# Minibinder design against UPF0235 protein OEU56_23495

The target is UPF0235 protein OEU56_23495 from Rhodospirillales.

Target sequence: MAGTNQSPFSSSTTGLRVALRLQPGARRAGVEGLGELADGTVVLKVRVTEPPEGGKANTALVKLLAKTWKLPKTTIGIVAGHGQRQKTLLISGDPAVLETRLESWLAGVGGGRR

Starting binder sequence: SEIILELFRIFLENNKDDPDFREKAGRFISLLLRIVALAGASESEIEDIFVKLIDIIYDYDYDYDDD

All structures and binding effects described here are computed predictions, not experimental measurements.

## 1. R34→E, I57→V

With R34→E and I57→V in place, the binder is predicted to outbind the starting design, which has no reliable placement on the target. E34, in binder helix 2, rests against target H82, while V57 in helix 3 makes no lasting contact. Replacing a positive side chain with a negative one may suit the histidine, but neither change is tested alone. This mutant becomes the working design.

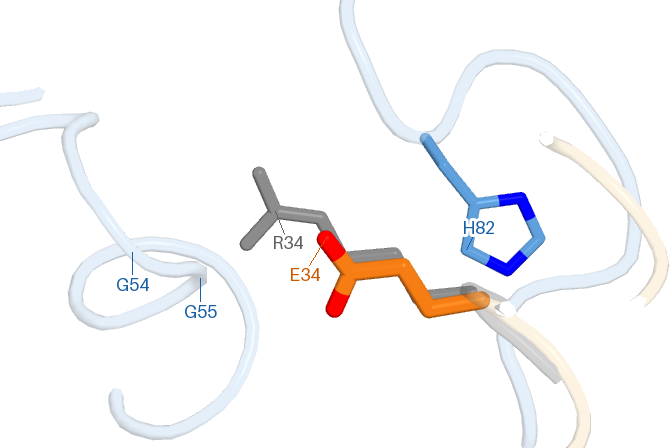
R34→E near target G54, G55 and H82, with the old side chain gray, the new one orange and target residues blue. These views use one predicted model apiece and draw its polar contacts as dashes; a bond that most other predictions lack is treated as absent in the text.

## 2. A25→V, L33→Y, F50→Y

A25→V, L33→Y and F50→Y are predicted to destabilize the complex greatly, leaving no dependable binding mode. In the working design, binder A25 grazes target T74, L33 lies on G77, and F50 covers T75, I76, G77 and L90. All three replacements are larger, and the tyrosines may force hydroxyl groups into a close-fitting patch. The changes are dropped.

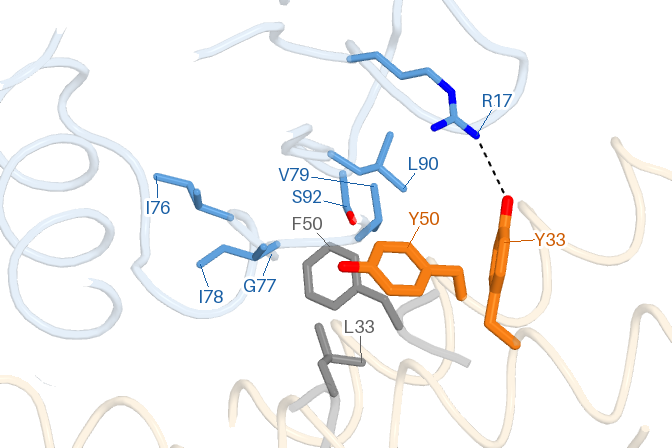
F50→Y and L33→Y near target I76, G77, I78 and L90.

## 3. E47→D, I54→Q

E47→D with I54→Q appears strongly detrimental to predicted binding, and the mutant cannot be placed with confidence. Binder E47 normally forms a salt bridge with target R17 and touches V79, while I54 lies against S92. Aspartate may be too short for that bridge, and glutamine makes a hydrophobic helix position polar. Neither is kept.

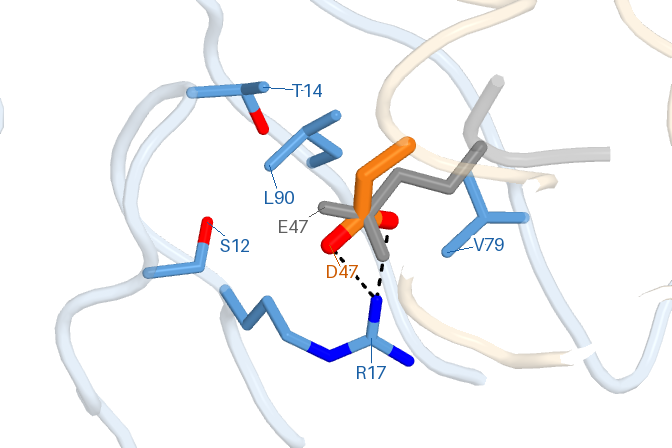
E47→D near target R17, V79 and L90.

## 4. E34→Y, Y64→T

The modelled outcome of E34→Y and Y64→T for engagement of the target is essentially no change. Binder Y34 meets target H82 as the glutamate does, so this contact does not seem to require a negative charge. Binder loop position 64 has no stable contact with either side chain. Binder E43 gains a salt bridge with target R17, but the working design stays as it is.

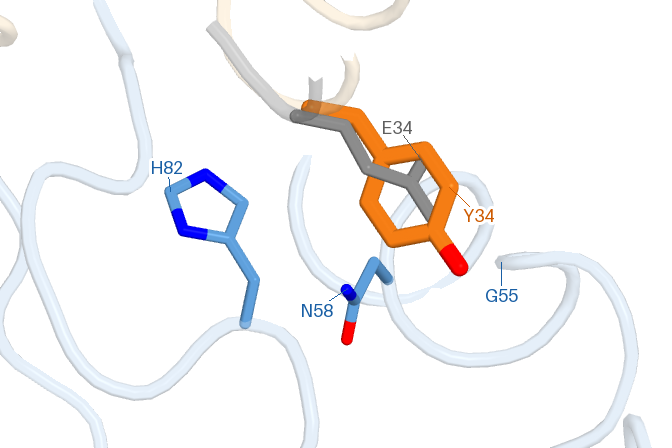
E34→Y near target G55, N58 and H82.

## 5. E47→D, F50→H

With E47→D and F50→H in place, the binder is expected to fall far short of the working design, and its position becomes uncertain. The changes shorten the acid that pairs with target R17 and put a smaller, polar ring where phenylalanine covers target T75–G77 and L90. E47→D is shared with mutant 3, which makes it suspect, though its partner could be responsible in each case. Both changes are discarded.

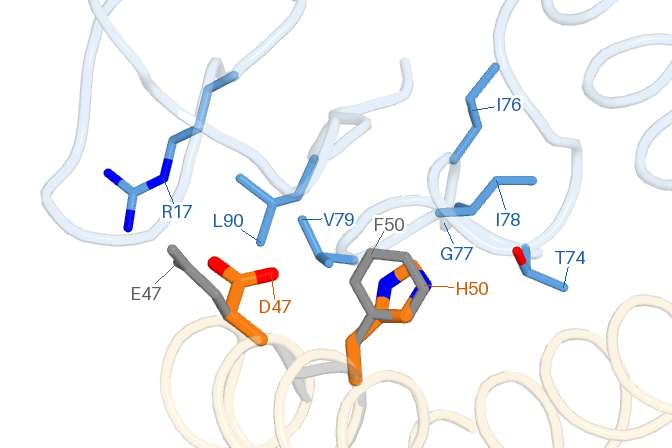
F50→H and E47→D, laid onto the earlier design's pose, near target R17, G77, V79 and L90.

## 6. A25→I, E34→A, A37→V

The predicted result of A25→I, E34→A and A37→V is a much less stable complex, with no well-defined arrangement. Binder E34 and A37 both touch target H82 in the working design. Trimming one and enlarging the other could spoil that fit, while isoleucine adds bulk where binder A25 only brushes target T74. None is carried forward.

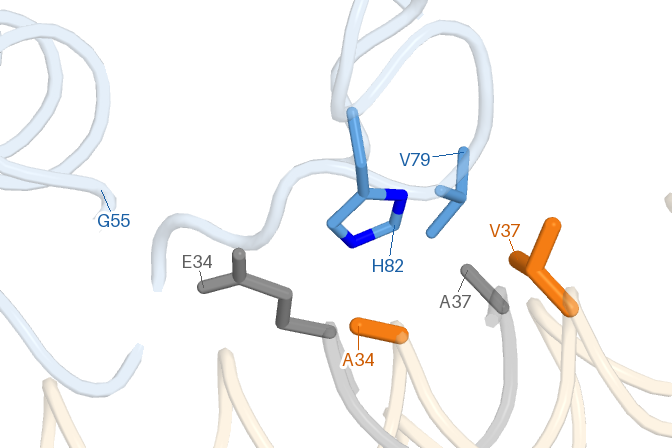
E34→A and A37→V near target G55, V79 and H82.

## 7. G26→S, R27→D

G26→S with R27→D appears beneficial to predicted binding. In binder helix 2, G26 only skims target T74, whereas S26 sits against K73 and T74. Binder R27 has no persistent contact, and D27 comes just within reach of target T59 and K73. Serine probably fills a small gap, and an acid should suit the nearby lysine better than arginine does. Both enter the working design.

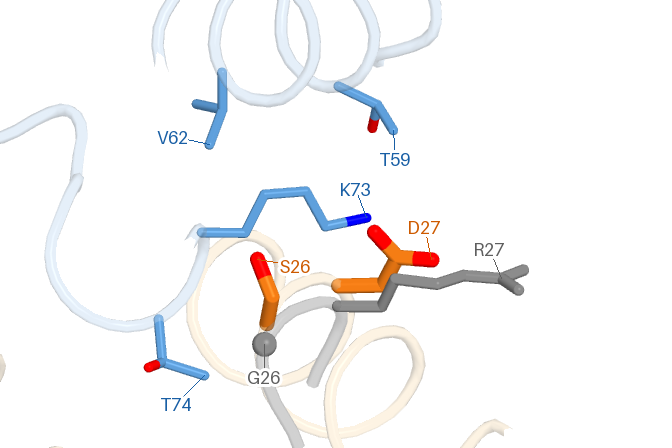
G26→S and R27→D near target T59, V62, K73 and T74.

## 8. L33→F, A37→G

For engagement of the target, L33→F and A37→G bring a large predicted loss, and no reliable complex emerges. Binder L33 lies over target G77, and as in mutant 2, an aromatic ring may not fit there. Glycine removes the methyl group that binder A37 presents to target H82 and may also loosen helix 2. The pair is dropped.

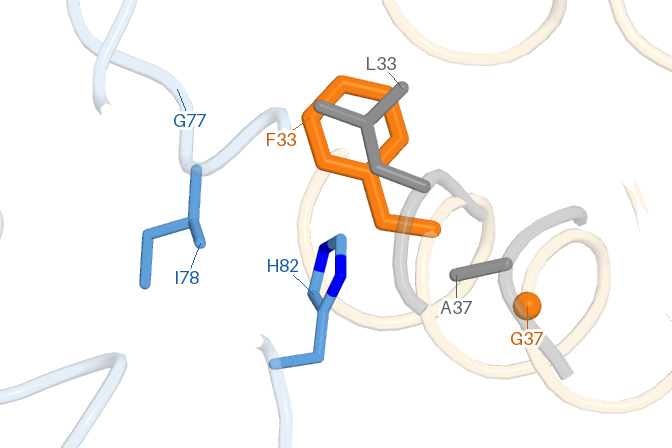
L33→F and A37→G near target G77, I78 and H82.

## 9. A25→Y, S26→H, E34→N

With A25→Y, S26→H and E34→N in place, the binder is predicted to underperform the working design badly and lacks a settled position. Binder S26 fits against target K73 and T74, with A25 beside it making no regular contact, so two rings here could crowd the interface or the binder's own fold. Asparagine also shortens the side chain that reaches target H82. None is retained.

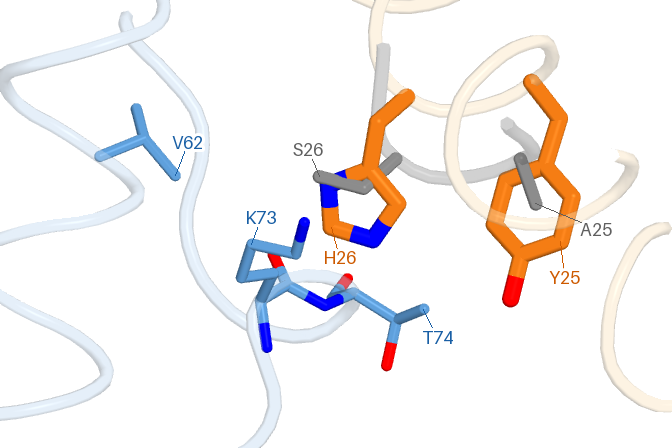
S26→H and A25→Y near target V62, K73 and T74.

## 10. I46→V

On its own, I46→V stabilizes the modelled complex. In binder helix 3, I46 touches target V79 and H82, while V46 touches only V79. Binder E43 also gains a contact with target T88. The smaller side chain may let the helix settle more comfortably against the target strands. V46 joins the working design.

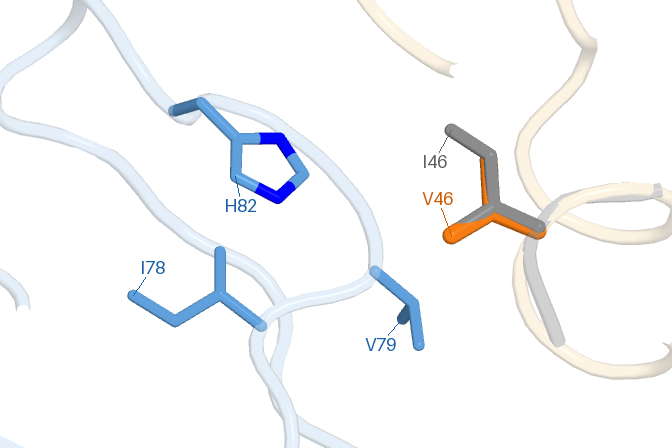
I46→V near target I78, V79 and H82.

## 11. R22→A, I29→M, D67→Q

The combination of R22→A, I29→M and D67→Q appears favorable for predicted binding. Binder M29 reaches target T74, which I29 does not consistently do, perhaps because methionine is longer and more flexible. Binder R22 brushes target T74, and A22 brushes K73 and T74 without bringing a positive charge near the lysine. Binder position 67 makes no stable contact before or after.

Nearby, binder E23 and D27 lose their salt bridges with target K73. E23 instead pairs with target K63 and packs against both lysines. The individual contributions are unresolved, and all three changes are kept.

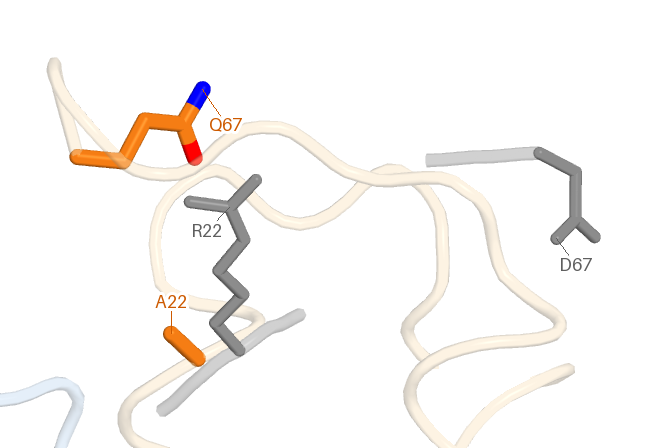
R22→A and D67→Q, with no target residue close enough to be drawn.

## 12. A25→M, S26→R, E43→Q

The computed outcome of A25→M, S26→R and E43→Q is a large loss of engagement. Binder R26 still touches target K73 and T74 but puts a positive charge beside the lysine, a likely source of repulsion. Binder Q43 keeps the contacts with target V79, A80 and T88 but loses the glutamate's salt bridge with R17. M25, like A25, only grazes target T74.

Binder E23 also stops packing against target K63 and K73, and D27 loses a salt bridge with K63. The working design is unchanged.

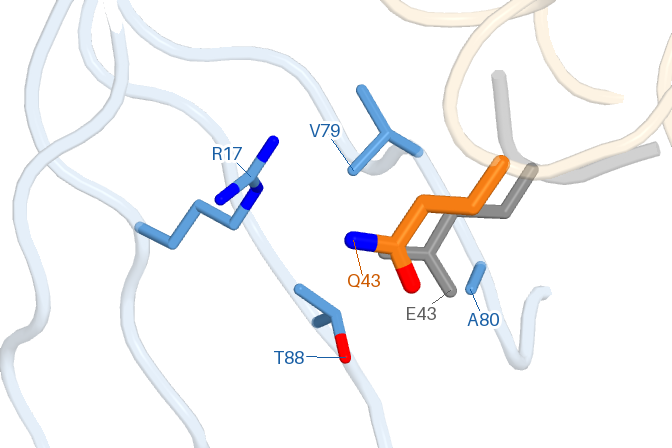
E43→Q near target R17, V79, A80 and T88.

## 13. E23→D, I54→V, D65→F

With E23→D, I54→V and D65→F in place, the binder is expected to outbind the working design. Binder D23 forms a salt bridge with target K73, whereas E23 pairs with K63. Binder V54 sits against target T75 and S92, which I54 only skims along with T74.

In the binder's tail, D65 has no lasting contact, but F65 lies on target K70, L71 and P72. The ring plausibly extends the hydrophobic interface onto this loop, though the gain cannot be assigned to one change. All three are carried forward.

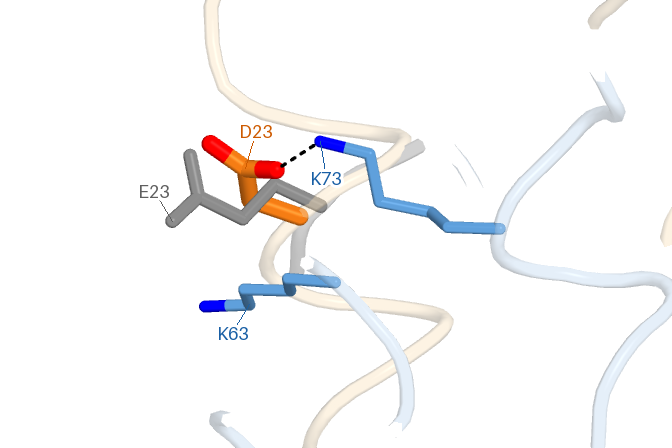
E23→D near target K63 and K73.

## 14. F50→L

F50→L leaves the predicted stability of the complex about the same. Binder L50 keeps the contacts with target G77 and L90 but gives up T75 and I76, and binder A37 loses touch with target H82. A hydrophobic side chain spanning G77 and L90 seems sufficient, even without a ring. F50 stays in the working design.

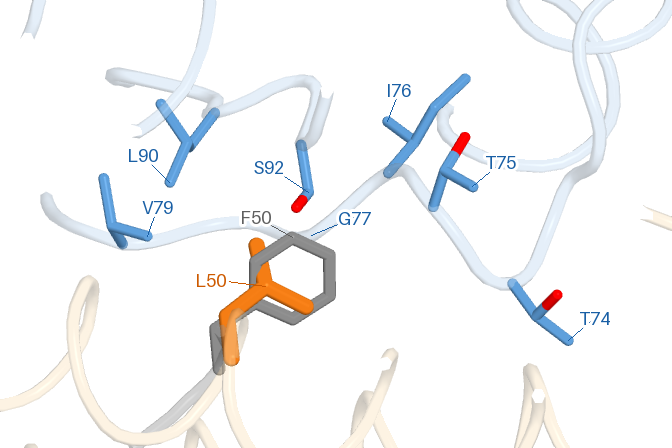
F50→L near target T75, I76, G77 and L90.

## 15. S30→N, F50→L

S30→N with F50→L appears inconsequential for predicted binding. Binder S30 just reaches target V62, whereas N30 hydrogen-bonds to the backbone of target I76 and I78. Binder L50 again covers only G77 and L90, and the contact between binder A37 and target H82 is lost. The new hydrogen bonds may merely replace bonds to water. Neither change is adopted.

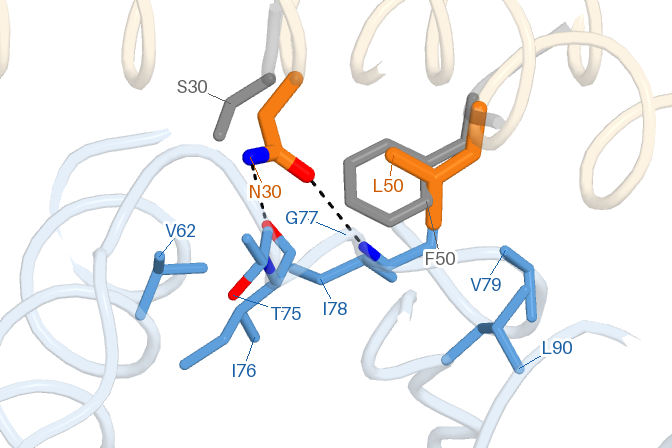
F50→L and S30→N near target V62, I76, G77, I78 and L90.

## 16. D17→N, F50→L

D17→N and F50→L make no clear difference to modelled engagement of the target. Binder loop position 17 has no regular contact as either the acid or the amide, so its charge probably matters little. Binder L50 retains target G77 and L90 while losing T75 and I76. The working design stands.

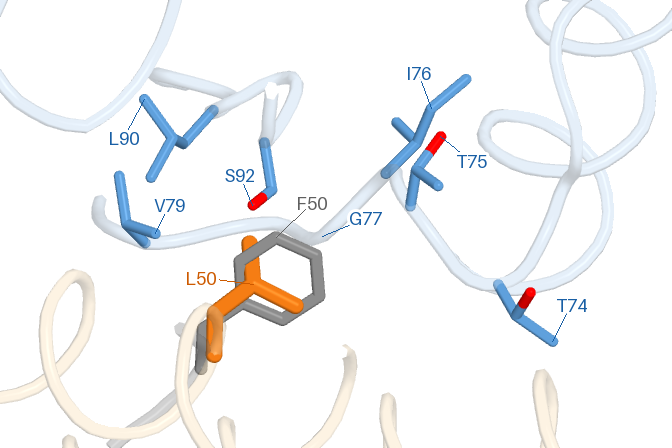
F50→L near target T75, I76, G77 and L90.

## 17. E43→Q, F50→I

With E43→Q and F50→I in place, the binder is predicted to underperform the working design. Binder Q43 keeps target V79 and A80 but loses T88. Binder I50 touches only target G77, losing T75, I76 and also L90, which leucine retains. Isoleucine branches closer to the backbone and may be the wrong shape to span this patch, although E43→Q could contribute to the loss. Both are dropped.

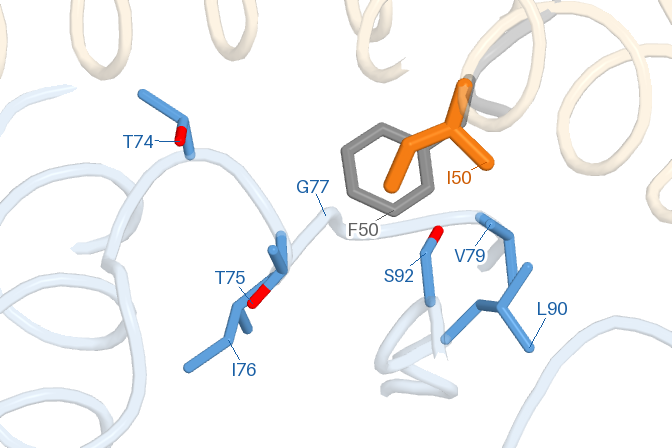
F50→I near target T75, I76, G77 and L90.

## 18. F50→L, D66→N

F50→L and D66→N leave the computed complex about as stable as before. Binder L50 once more holds target G77 and L90 without T75 and I76. Binder position 66, unlike its neighbor F65, has no consistent target contact with either side chain, which probably explains why removing its charge has little effect. Neither change is kept.

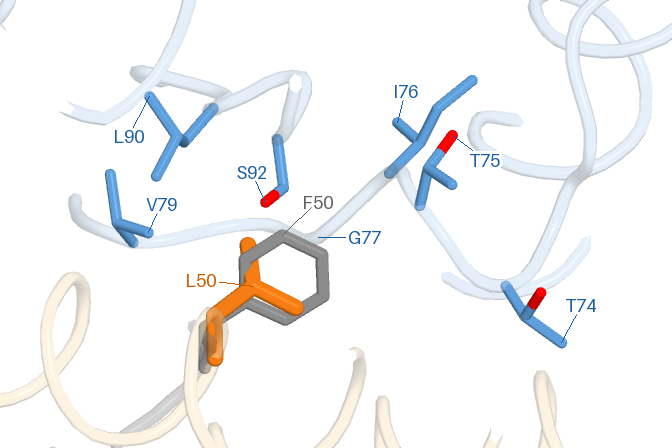
F50→L near target T75, I76, G77 and L90.

## 19. S30→N

S30→N alone appears neutral for predicted binding. Binder N30 trades the serine's light touch on target V62 for a hydrogen bond to the backbone of I78. Meanwhile, binder D27 loses its salt bridge with target K63 and A37 loses its contact with H82, which may offset the gain. S30 is retained.

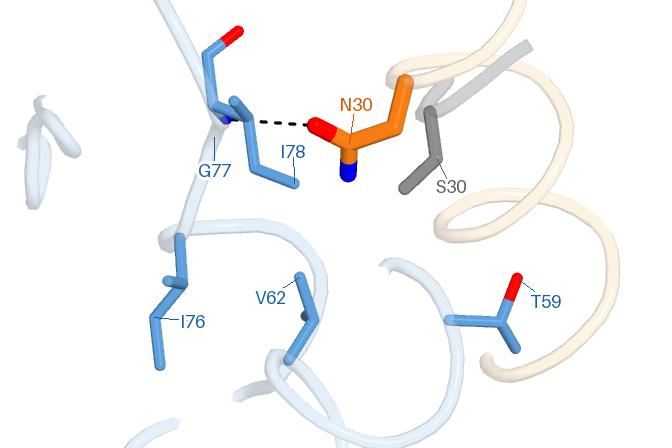
S30→N near target V62, I76 and I78.

## The final design

Mutant 13 is the best design overall, with a confidently modelled interface and far better predicted binding than the start. It carries R22→A, E23→D, G26→S, R27→D, I29→M, R34→E, I46→V, I54→V, I57→V, D65→F and D67→Q.

Final binder sequence: SEIILELFRIFLENNKDDPDFADKASDFMSLLLEIVALAGASESEVEDIFVKLVDIVYDYDYDYFDQ

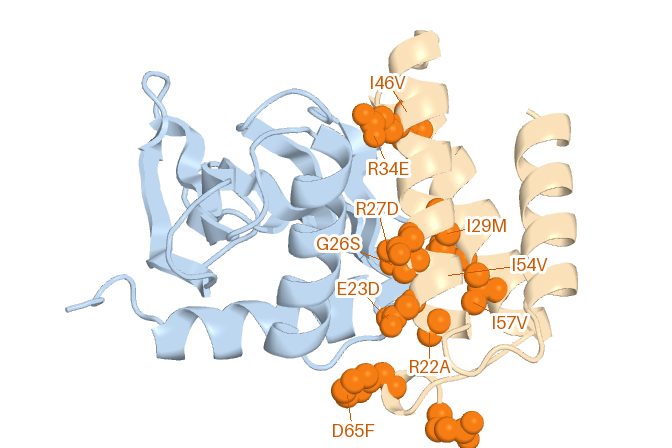
The final complex, with the target pale blue, the binder pale orange and side chains that differ from the start as orange spheres.

## What this target wants from a binder

The predictions favor a hydrophobic center over target T74–V79 and L90. Binder position 50 takes phenylalanine or leucine, with L33 alongside on target G77 and M29 on T74. Valines complete this face, with binder V46 on target V79, V51 on T14, V54 on T75 and S92, and V57 on T74. Binder F65 extends it onto the target's K70–P72 loop.

Around this center, the models favor acids facing basic target residues: binder D23 with K73, D27 with K63, and E47 with R17. Binder E43 lies against target V79, A80 and T88. Target H82 is met by alanine at binder position 37 and either glutamate or tyrosine at 34, while a small serine suits 26.

The predictions argue against larger side chains at binder position 25, bulk or positive charge at 26, aromatics at 33, replacing A37, shortening E47, neutralizing E43, glutamine at 54, and tyrosine, histidine or isoleucine at 50. These warnings all come from mutants with several changes, so each is tentative.